Nanobody design against an Mth938-like domain-containing protein

A glutamate sits on a strand amid leucine, methionine and valine side chains at this site on an Mth938-like domain-containing protein from Alphaproteobacteria. The structures and binding changes described here come from computation, not experiment.

Target sequence: MDVTPRISSDSKVIQAYKGGKFKVSGEDFSGGVMVFPTDVKPWSAAENINQLTEEDFAPILAAKDDFEVLLIGTGADFAFLDPKLKAFLQKNGITPELMNTGAACRTFNVLLSEGRKVCAAMLPA

Starting nanobody: QVQLQESGGGLVQAGGSLRLSCAASGRTGGLFRMGWFRQAPGTEREFVAAIYVVIDATYYADSVKGRFTISIDKAKNTVYLQMNSLKPEDTAVYYCAAKPLGRSPHLYDYWGQGTQVTVSS

Predicted starting complex, target first:
Amino acid sequence: MDVTPRISSDSKVIQAYKGGKFKVSGEDFSGGVMVFPTDVKPWSAAENINQLTEEDFAPILAAKDDFEVLLIGTGADFAFLDPKLKAFLQKNGITPELMNTGAACRTFNVLLSEGRKVCAAMLPA
Amino acid sequence: QVQLQESGGGLVQAGGSLRLSCAASGRTGGLFRMGWFRQAPGTEREFVAAIYVVIDATYYADSVKGRFTISIDKAKNTVYLQMNSLKPEDTAVYYCAAKPLGRSPHLYDYWGQGTQVTVSS
């Protein structure tokens, strides 16, 4: 049986996530990163989830038609999102999936391999 | 389109153990996150534990870390909550919940009817 991956050549793949850095499809990022199905950008200067604001989510909301699920990598350890920020995202049609950054990276790649369109916005671990 | 059935609740003495089960049926292939919540009389429902089905990543409320373990048997579409070192404060109705992959205004889309856990001194 032929099991063909649904990963296009334009897809972004998270290759490394350690030491406060990320490698995404061969490109290195220091600090937070937003990974979209076919794009990757630096994200927020925040070192922890308490420093995030509505402005940090503006580019994600602008691209919301490009993905079906938002993963939030909360750093080295799981952390909850500020209820006001969660409510802000929900008002705009997005209920985020919170997990530590390592789990977010692994979940992103698994869902990518299944052909799903995912955004991962991640604080450094 | 998903039904959740909890079982395994009951009466247990402090320090004891119980294992809750949550059997999922219906269109279960799209489930992404499953979890356990609990509610004692006169309180709001509180988070206990969650598991992300695809990678088996687990998360716990601080009050249960080290004592409770969530796990999944994907072949049976069943999520478990192993509760050890039970305390009277763990007395509550325990609810299973599930969310499929995708967008929803709700943290969880499907809920079971609950199973009572009573921990006596």

Residues are numbered sequentially along each chain, not by an antibody scheme. That glutamate, target Glu97, initially forms salt bridges with binder Arg33 (CDR1) and Lys99 (CDR3) and a hydrogen bond with binder Tyr52 (CDR2). Every swap is in the binder, and each variant is compared with the current lead, initially the starting nanobody.

Variant 1. Tyr59 to Ala removes a CDR2 ring that packs against target Phe78 and Met99 and hydrogen-bonds to the target's Asn100 backbone. The result is a predicted loss, with no reliable placement of the binder. A methyl group probably cannot cover this hydrophobic patch.

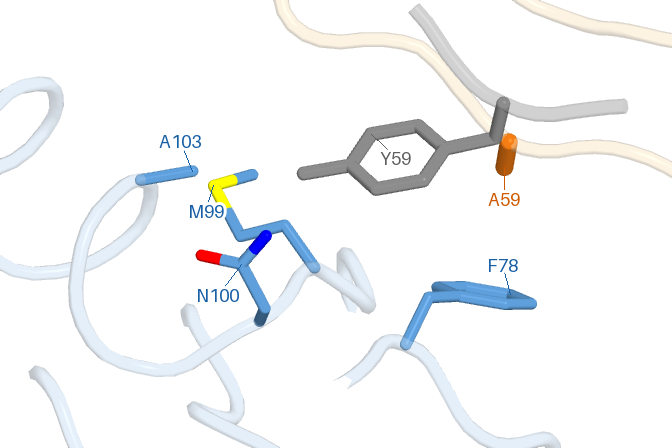
Tyr59 to Ala near target Phe78, Met99 and Asn100, with the old side chain gray, the new one orange and target residues blue. Only one of the repeated predictions is pictured each time, with dashes for its possible hydrogen bonds; the description keeps to bonds found in a majority of the models.

Variant 2. Tyr52 to Ile accompanies Ile55 to Asn in CDR2. The tyrosine lies against target Glu97 and Met99, hydrogen-bonding to Glu97 and the Leu98 backbone, while the isoleucine rests on target helix residues Ala103 and Thr107. A large predicted loss follows, and the binding geometry becomes uncertain. Losing the hydroxyl or putting an amide against the helix could each contribute.

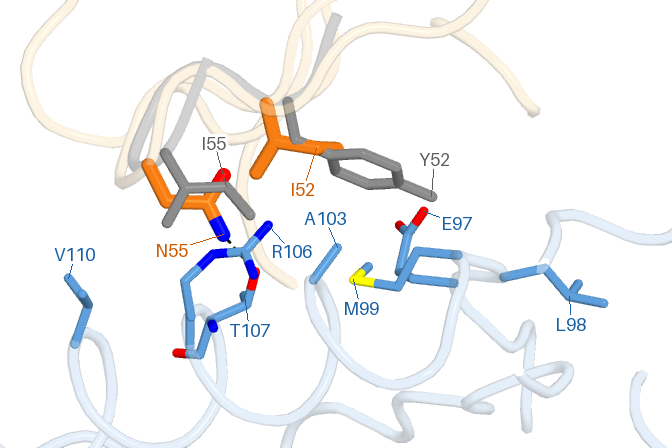
Tyr52 to Ile and Ile55 to Asn near target Glu97, Met99, Ala103 and Thr107.

Variant 3. Pro105 to Leu alters a CDR3 residue whose backbone hydrogen-bonds to target Gln90. Predicted binding is essentially unchanged. Leucine only grazes target Gln90 and Thr95, apparently finding no pocket to fill.

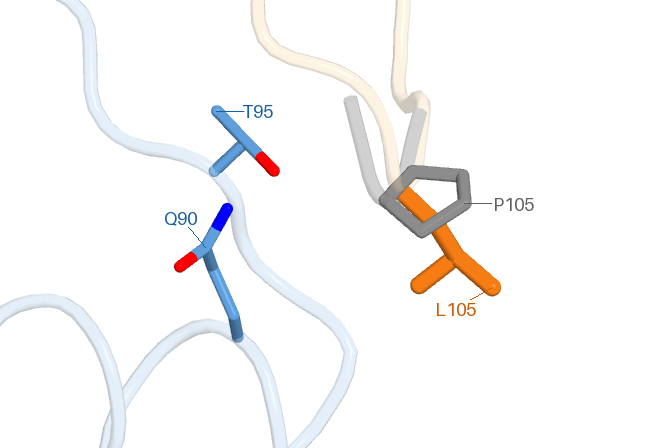
Pro105 to Leu beside target Gln90 and Thr95.

Variant 4. Two CDR3 swaps come together, Arg103 to Lys and Leu107 to Met. The arginine hydrogen-bonds to the backbone of target Lys64 and Phe67; the leucine has no consistent partner. The pair gives a predicted gain and becomes the current lead. Lysine keeps those bonds and adds packing and a main-chain bond with target Glu68, while methionine reaches target Lys86 and Thr95. Either could explain the benefit.

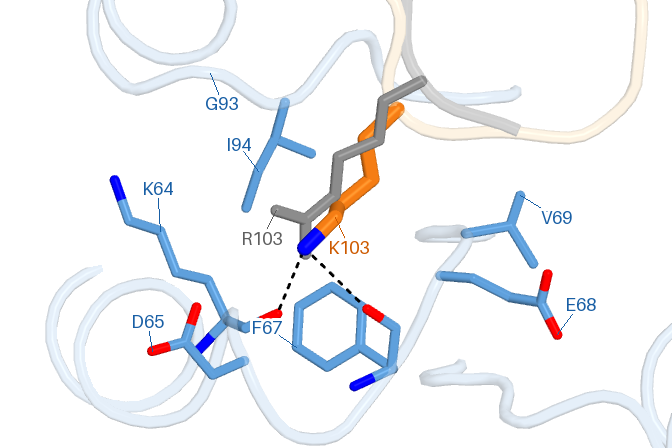
Arg103 to Lys beside target Lys64, Phe67 and Glu68.

Variant 5. Gly102 to His adds a ring where CDR3 just brushes target Glu68. This brings a predicted loss. Histidine gains no real contact, though binder Ser104 and His106 pick up backbone hydrogen bonds to target Thr95. The contacts do not explain the decline; the loop may need glycine's flexibility.

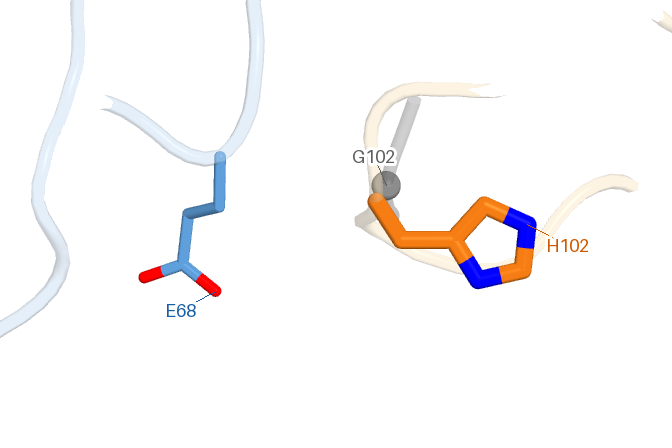
Gly102 to His beside target Glu68.

Variant 6. Ile55 to Val trims the side chain on target Ala103 and Thr107, and Pro105 to Gly frees a backbone now hydrogen-bonded to target Gln90 and Thr95. The predicted gain is large, and both swaps join the current lead. Valine lies against target Arg106 and Thr107, and glycine keeps the Thr95 bond. Binder Tyr59 reaches target Phe80, and binder Lys103 gains a main-chain bond to Thr95 as Ser104 loses its own. The loops may settle more closely, though neither swap can be credited alone.

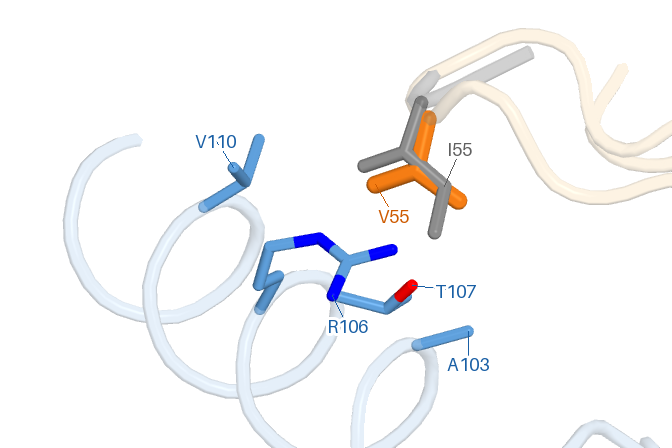
Ile55 to Val against target Ala103, Arg106 and Thr107.

Variant 7. Ala57 to Leu in CDR2 is paired with Gly102 to Asp. The alanine skims target Ala103, and the glycine skims target Glu68, Val69, Thr95 and Glu97. Together they produce a large predicted loss. Leucine packs against target Met99 and Ala103, but binder Tyr52 loses packing on Glu97 and Leu98, and framework Phe47 leaves target Phe80. The added bulk may displace these rings, and aspartate may be repelled by the nearby glutamates.

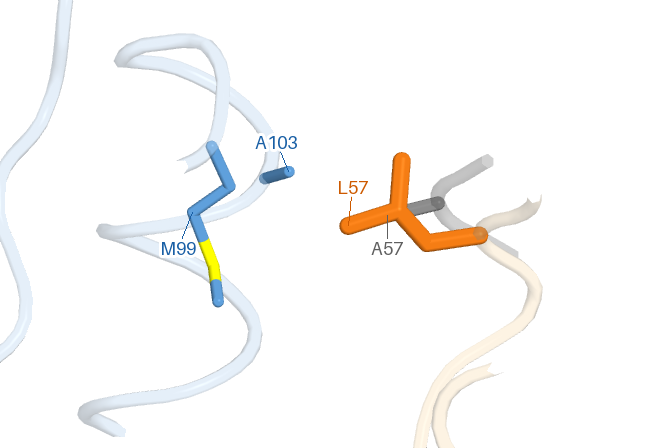
Ala57 to Leu beside target Met99 and Ala103.

Variant 8. Ser104 to Ile enlarges a CDR3 residue in glancing contact with target Gly93 and Thr95. There is no appreciable predicted gain or loss. Isoleucine touches them just as lightly, suggesting that this side chain contributes little.

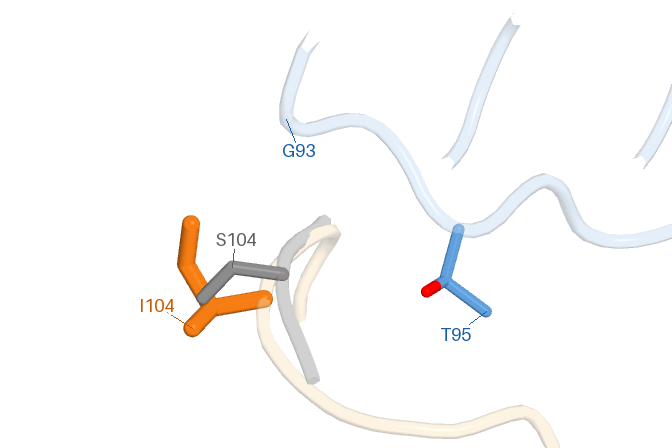
Ser104 to Ile near target Gly93 and Thr95.

Variant 9. Tyr59 to Thr and Leu101 to Asp replace a ring on target Phe78 and Phe80 and a CDR3 side chain nestled against target Val69, Leu111 and Arg116. The outcome is a large predicted loss, without a dependable pose. Both swaps remove hydrophobic cover, and burying a carboxylate is probably costly even near an arginine.

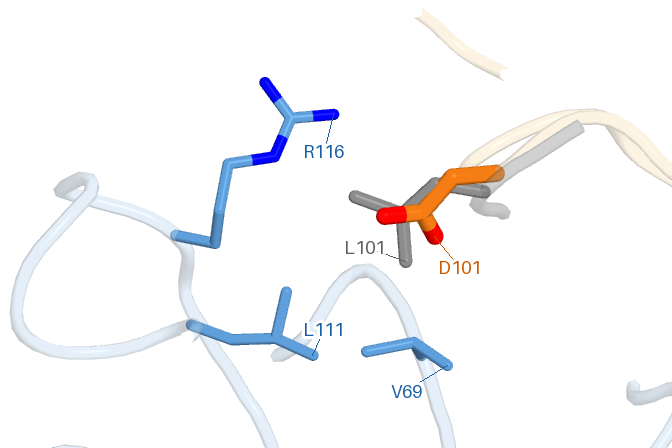
Leu101 to Asp, laid onto the earlier design's pose, with target Val69, Leu111 and Arg116.

Variant 10. Tyr52 to Val tests, on its own, the residue that spans target Glu97, Leu98 and Met99 and makes two hydrogen bonds there. The swap registers a predicted loss. Valine makes neither bond and hardly reaches the target. Binder Phe32 shifts from target Leu71 and Leu111 to Met99, and binder Tyr59 leaves Phe80, so the tyrosine seems also to position other rings.

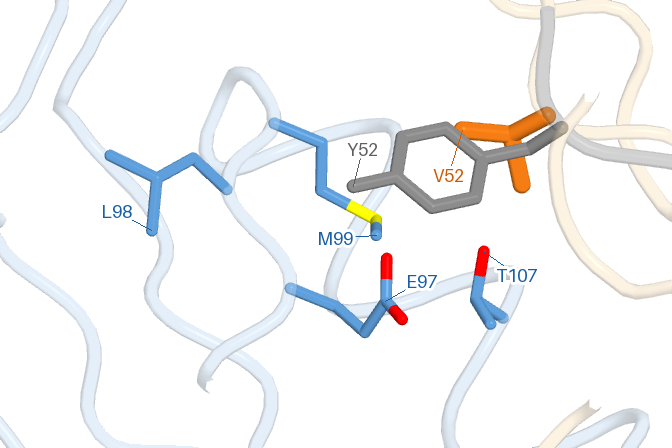
Tyr52 to Val near target Glu97, Leu98 and Met99.

Variant 11. Leu101 to Gln comes with Lys103 to Thr. The leucine contacts target Val69, Leu111 and Arg116; the lysine packs along target Phe67, Glu68 and Ile94 amid several backbone hydrogen bonds. A large predicted loss results, with no trustworthy arrangement of the complex. As in variant 9, a polar group at 101 is a plausible cause, but neither variant isolates it.

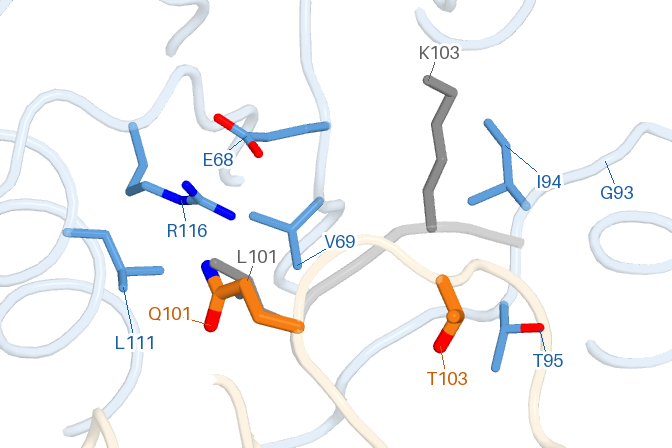
Leu101 to Gln and Lys103 to Thr, laid onto the earlier design's pose, near target Glu68, Val69, Ile94 and Leu111.

Variant 12. Tyr59 to Arg exchanges the ring on target Phe78 and Phe80 for a long, charged chain. The model returns a predicted loss. Arginine keeps Phe78 and adds packing and a hydrogen bond at target Leu98, but misses Phe80. An aromatic ring likely suits the two phenylalanines better.

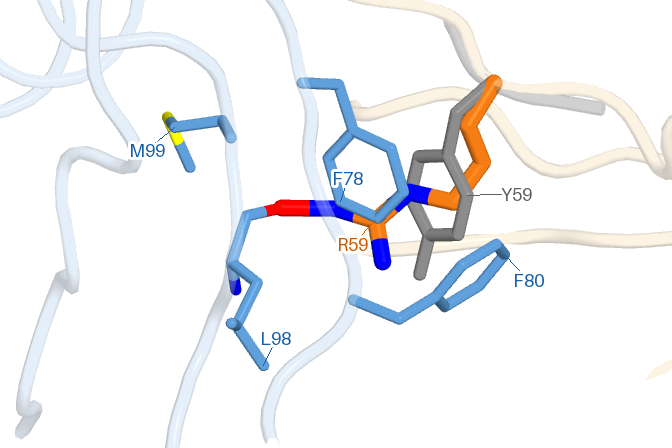
Tyr59 to Arg among target Phe78, Phe80 and Leu98.

Variant 13. Tyr52 to Asn shortens the residue bonded to target Glu97 and Leu98, while Met107 to Leu changes the one lying on target Lys86 and Thr95. The combination shows a large predicted loss. Asparagine hydrogen-bonds to target Thr107 instead, binder Phe32 and Tyr59 shift much as in variant 10, and leucine retains only Lys86. Both replacements may be too short, though their effects cannot be separated.

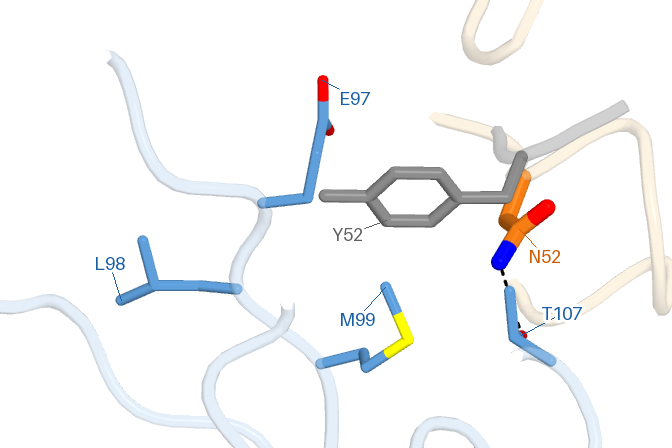
Tyr52 to Asn near target Glu97, Leu98, Met99 and Thr107.

Variant 14. Lys99 to Arg keeps the charge of a residue that, in the current lead, packs against target Thr95 without its original salt bridge. This yields a predicted loss. Arginine restores the bridge to target Glu97, yet binder Tyr59 loses target Phe80. The bulkier group may nudge the binder out of place, costing more than the ion pair returns.

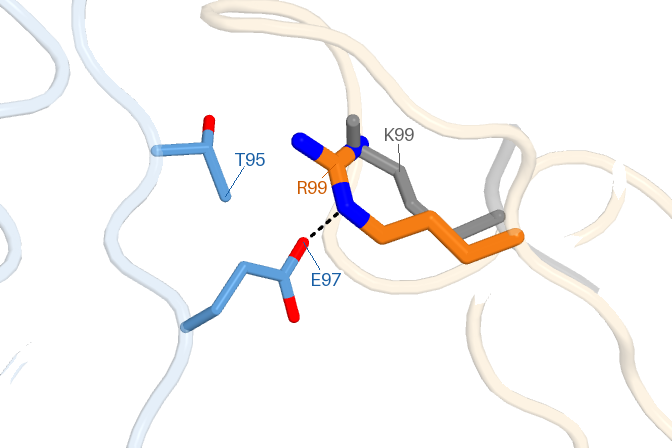
Lys99 to Arg beside target Thr95 and Glu97.

Variant 15. Phe32 to Arg replaces the CDR1 ring set among target Leu71, Glu97, Thr107 and Leu111, and Asp56 to Leu changes a CDR2 residue that brushes target Arg106. The predicted loss is large, and the binder's position is unresolved. Arginine probably fits poorly between the leucines, although removing an acid near Arg106 could also matter.

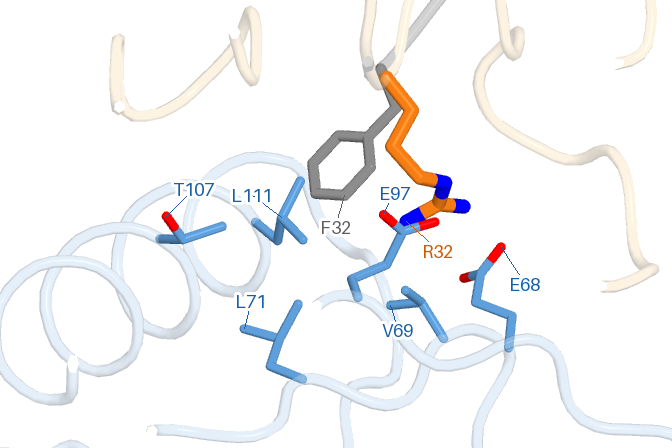
Phe32 to Arg, laid onto the earlier design's pose, among target Leu71, Glu97, Thr107 and Leu111.

Variant 16. Ser104 to Pro constrains the backbone where serine lightly touches target Gly93 and Thr95. It carries a large predicted loss. Proline's own contacts are similar, but neighboring binder Lys103 loses its hold on target Phe67 and its main-chain bond with Glu68. Since isoleucine is tolerated, backbone shape is the likelier problem than bulk.

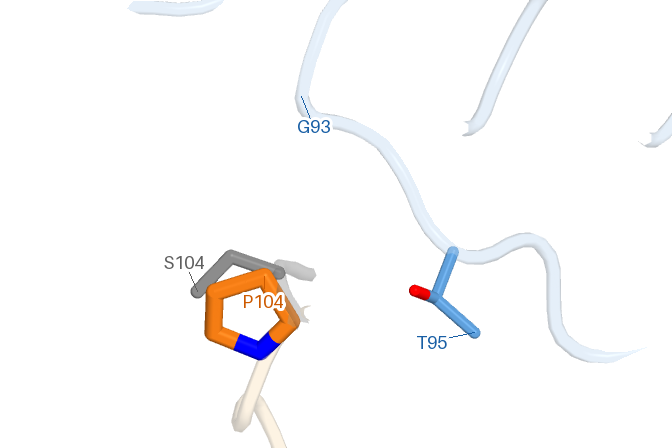
Ser104 to Pro near target Gly93 and Thr95.

Variant 17. Lys103 to Asn shortens the side chain that reaches the backbone of target Lys64 and Phe67. A predicted gain makes this the current lead. Asparagine gives up those bonds but hydrogen-bonds to the backbone of target Glu68 and Thr95 and still packs against Ile94. Binder Ser104 and His106 gain backbone bonds to Thr95, and Gly105 to target Gln90. The compact amide appears to draw CDR3 closer.

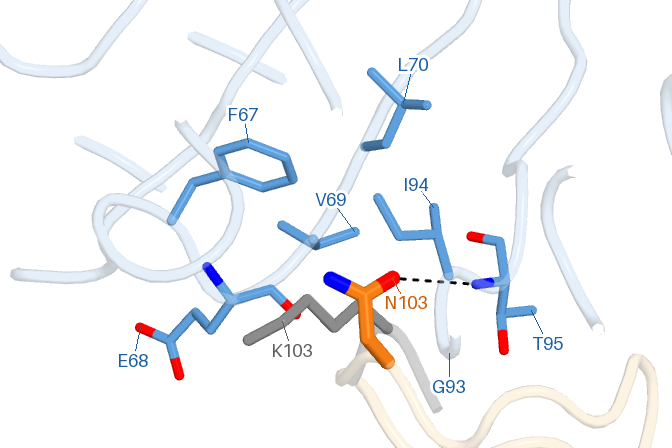
Lys103 to Asn among target Glu68, Ile94 and Thr95.

Variant 17 is the best design overall, a large predicted gain over the start, with a confidently modelled interface. It carries Ile55 to Val, Arg103 to Asn, Pro105 to Gly and Leu107 to Met.

Final nanobody: QVQLQESGGGLVQAGGSLRLSCAASGRTGGLFRMGWFRQAPGTEREFVAAIYVVVDATYYADSVKGRFTISIDKAKNTVYLQMNSLKPEDTAVYYCAAKPLGNSGHMYDYWGQGTQVTVSS

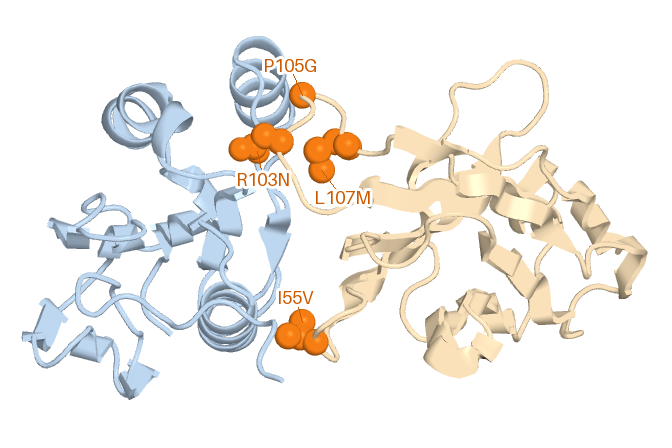
The final complex, with the target pale blue, the binder pale orange and side chains that differ from the start as orange spheres.

The predictions favor a binder that meets target Glu97 with Tyr52 and Arg33 and covers the hydrophobic surface around it. Single swaps support tyrosine at 52, for its reach and hydroxyl, and at 59, against target Phe78 and Phe80. Paired swaps suggest keeping Phe32 on target Leu71 and Leu111, and Leu101 on target Val69 and Leu111.

Along target Glu68, Gln90 and Thr95, they favor a CDR3 rich in backbone hydrogen bonds, with glycine at 102 and asparagine at 103. Val55, Gly105 and Met107 belong to the favored design, but each arrives with another swap. They disfavor proline at 104, arginine at 99, histidine or aspartate at 102, and small or charged replacements for the interface rings. Larger hydrophobic side chains at 104 and 105 bring no predicted benefit.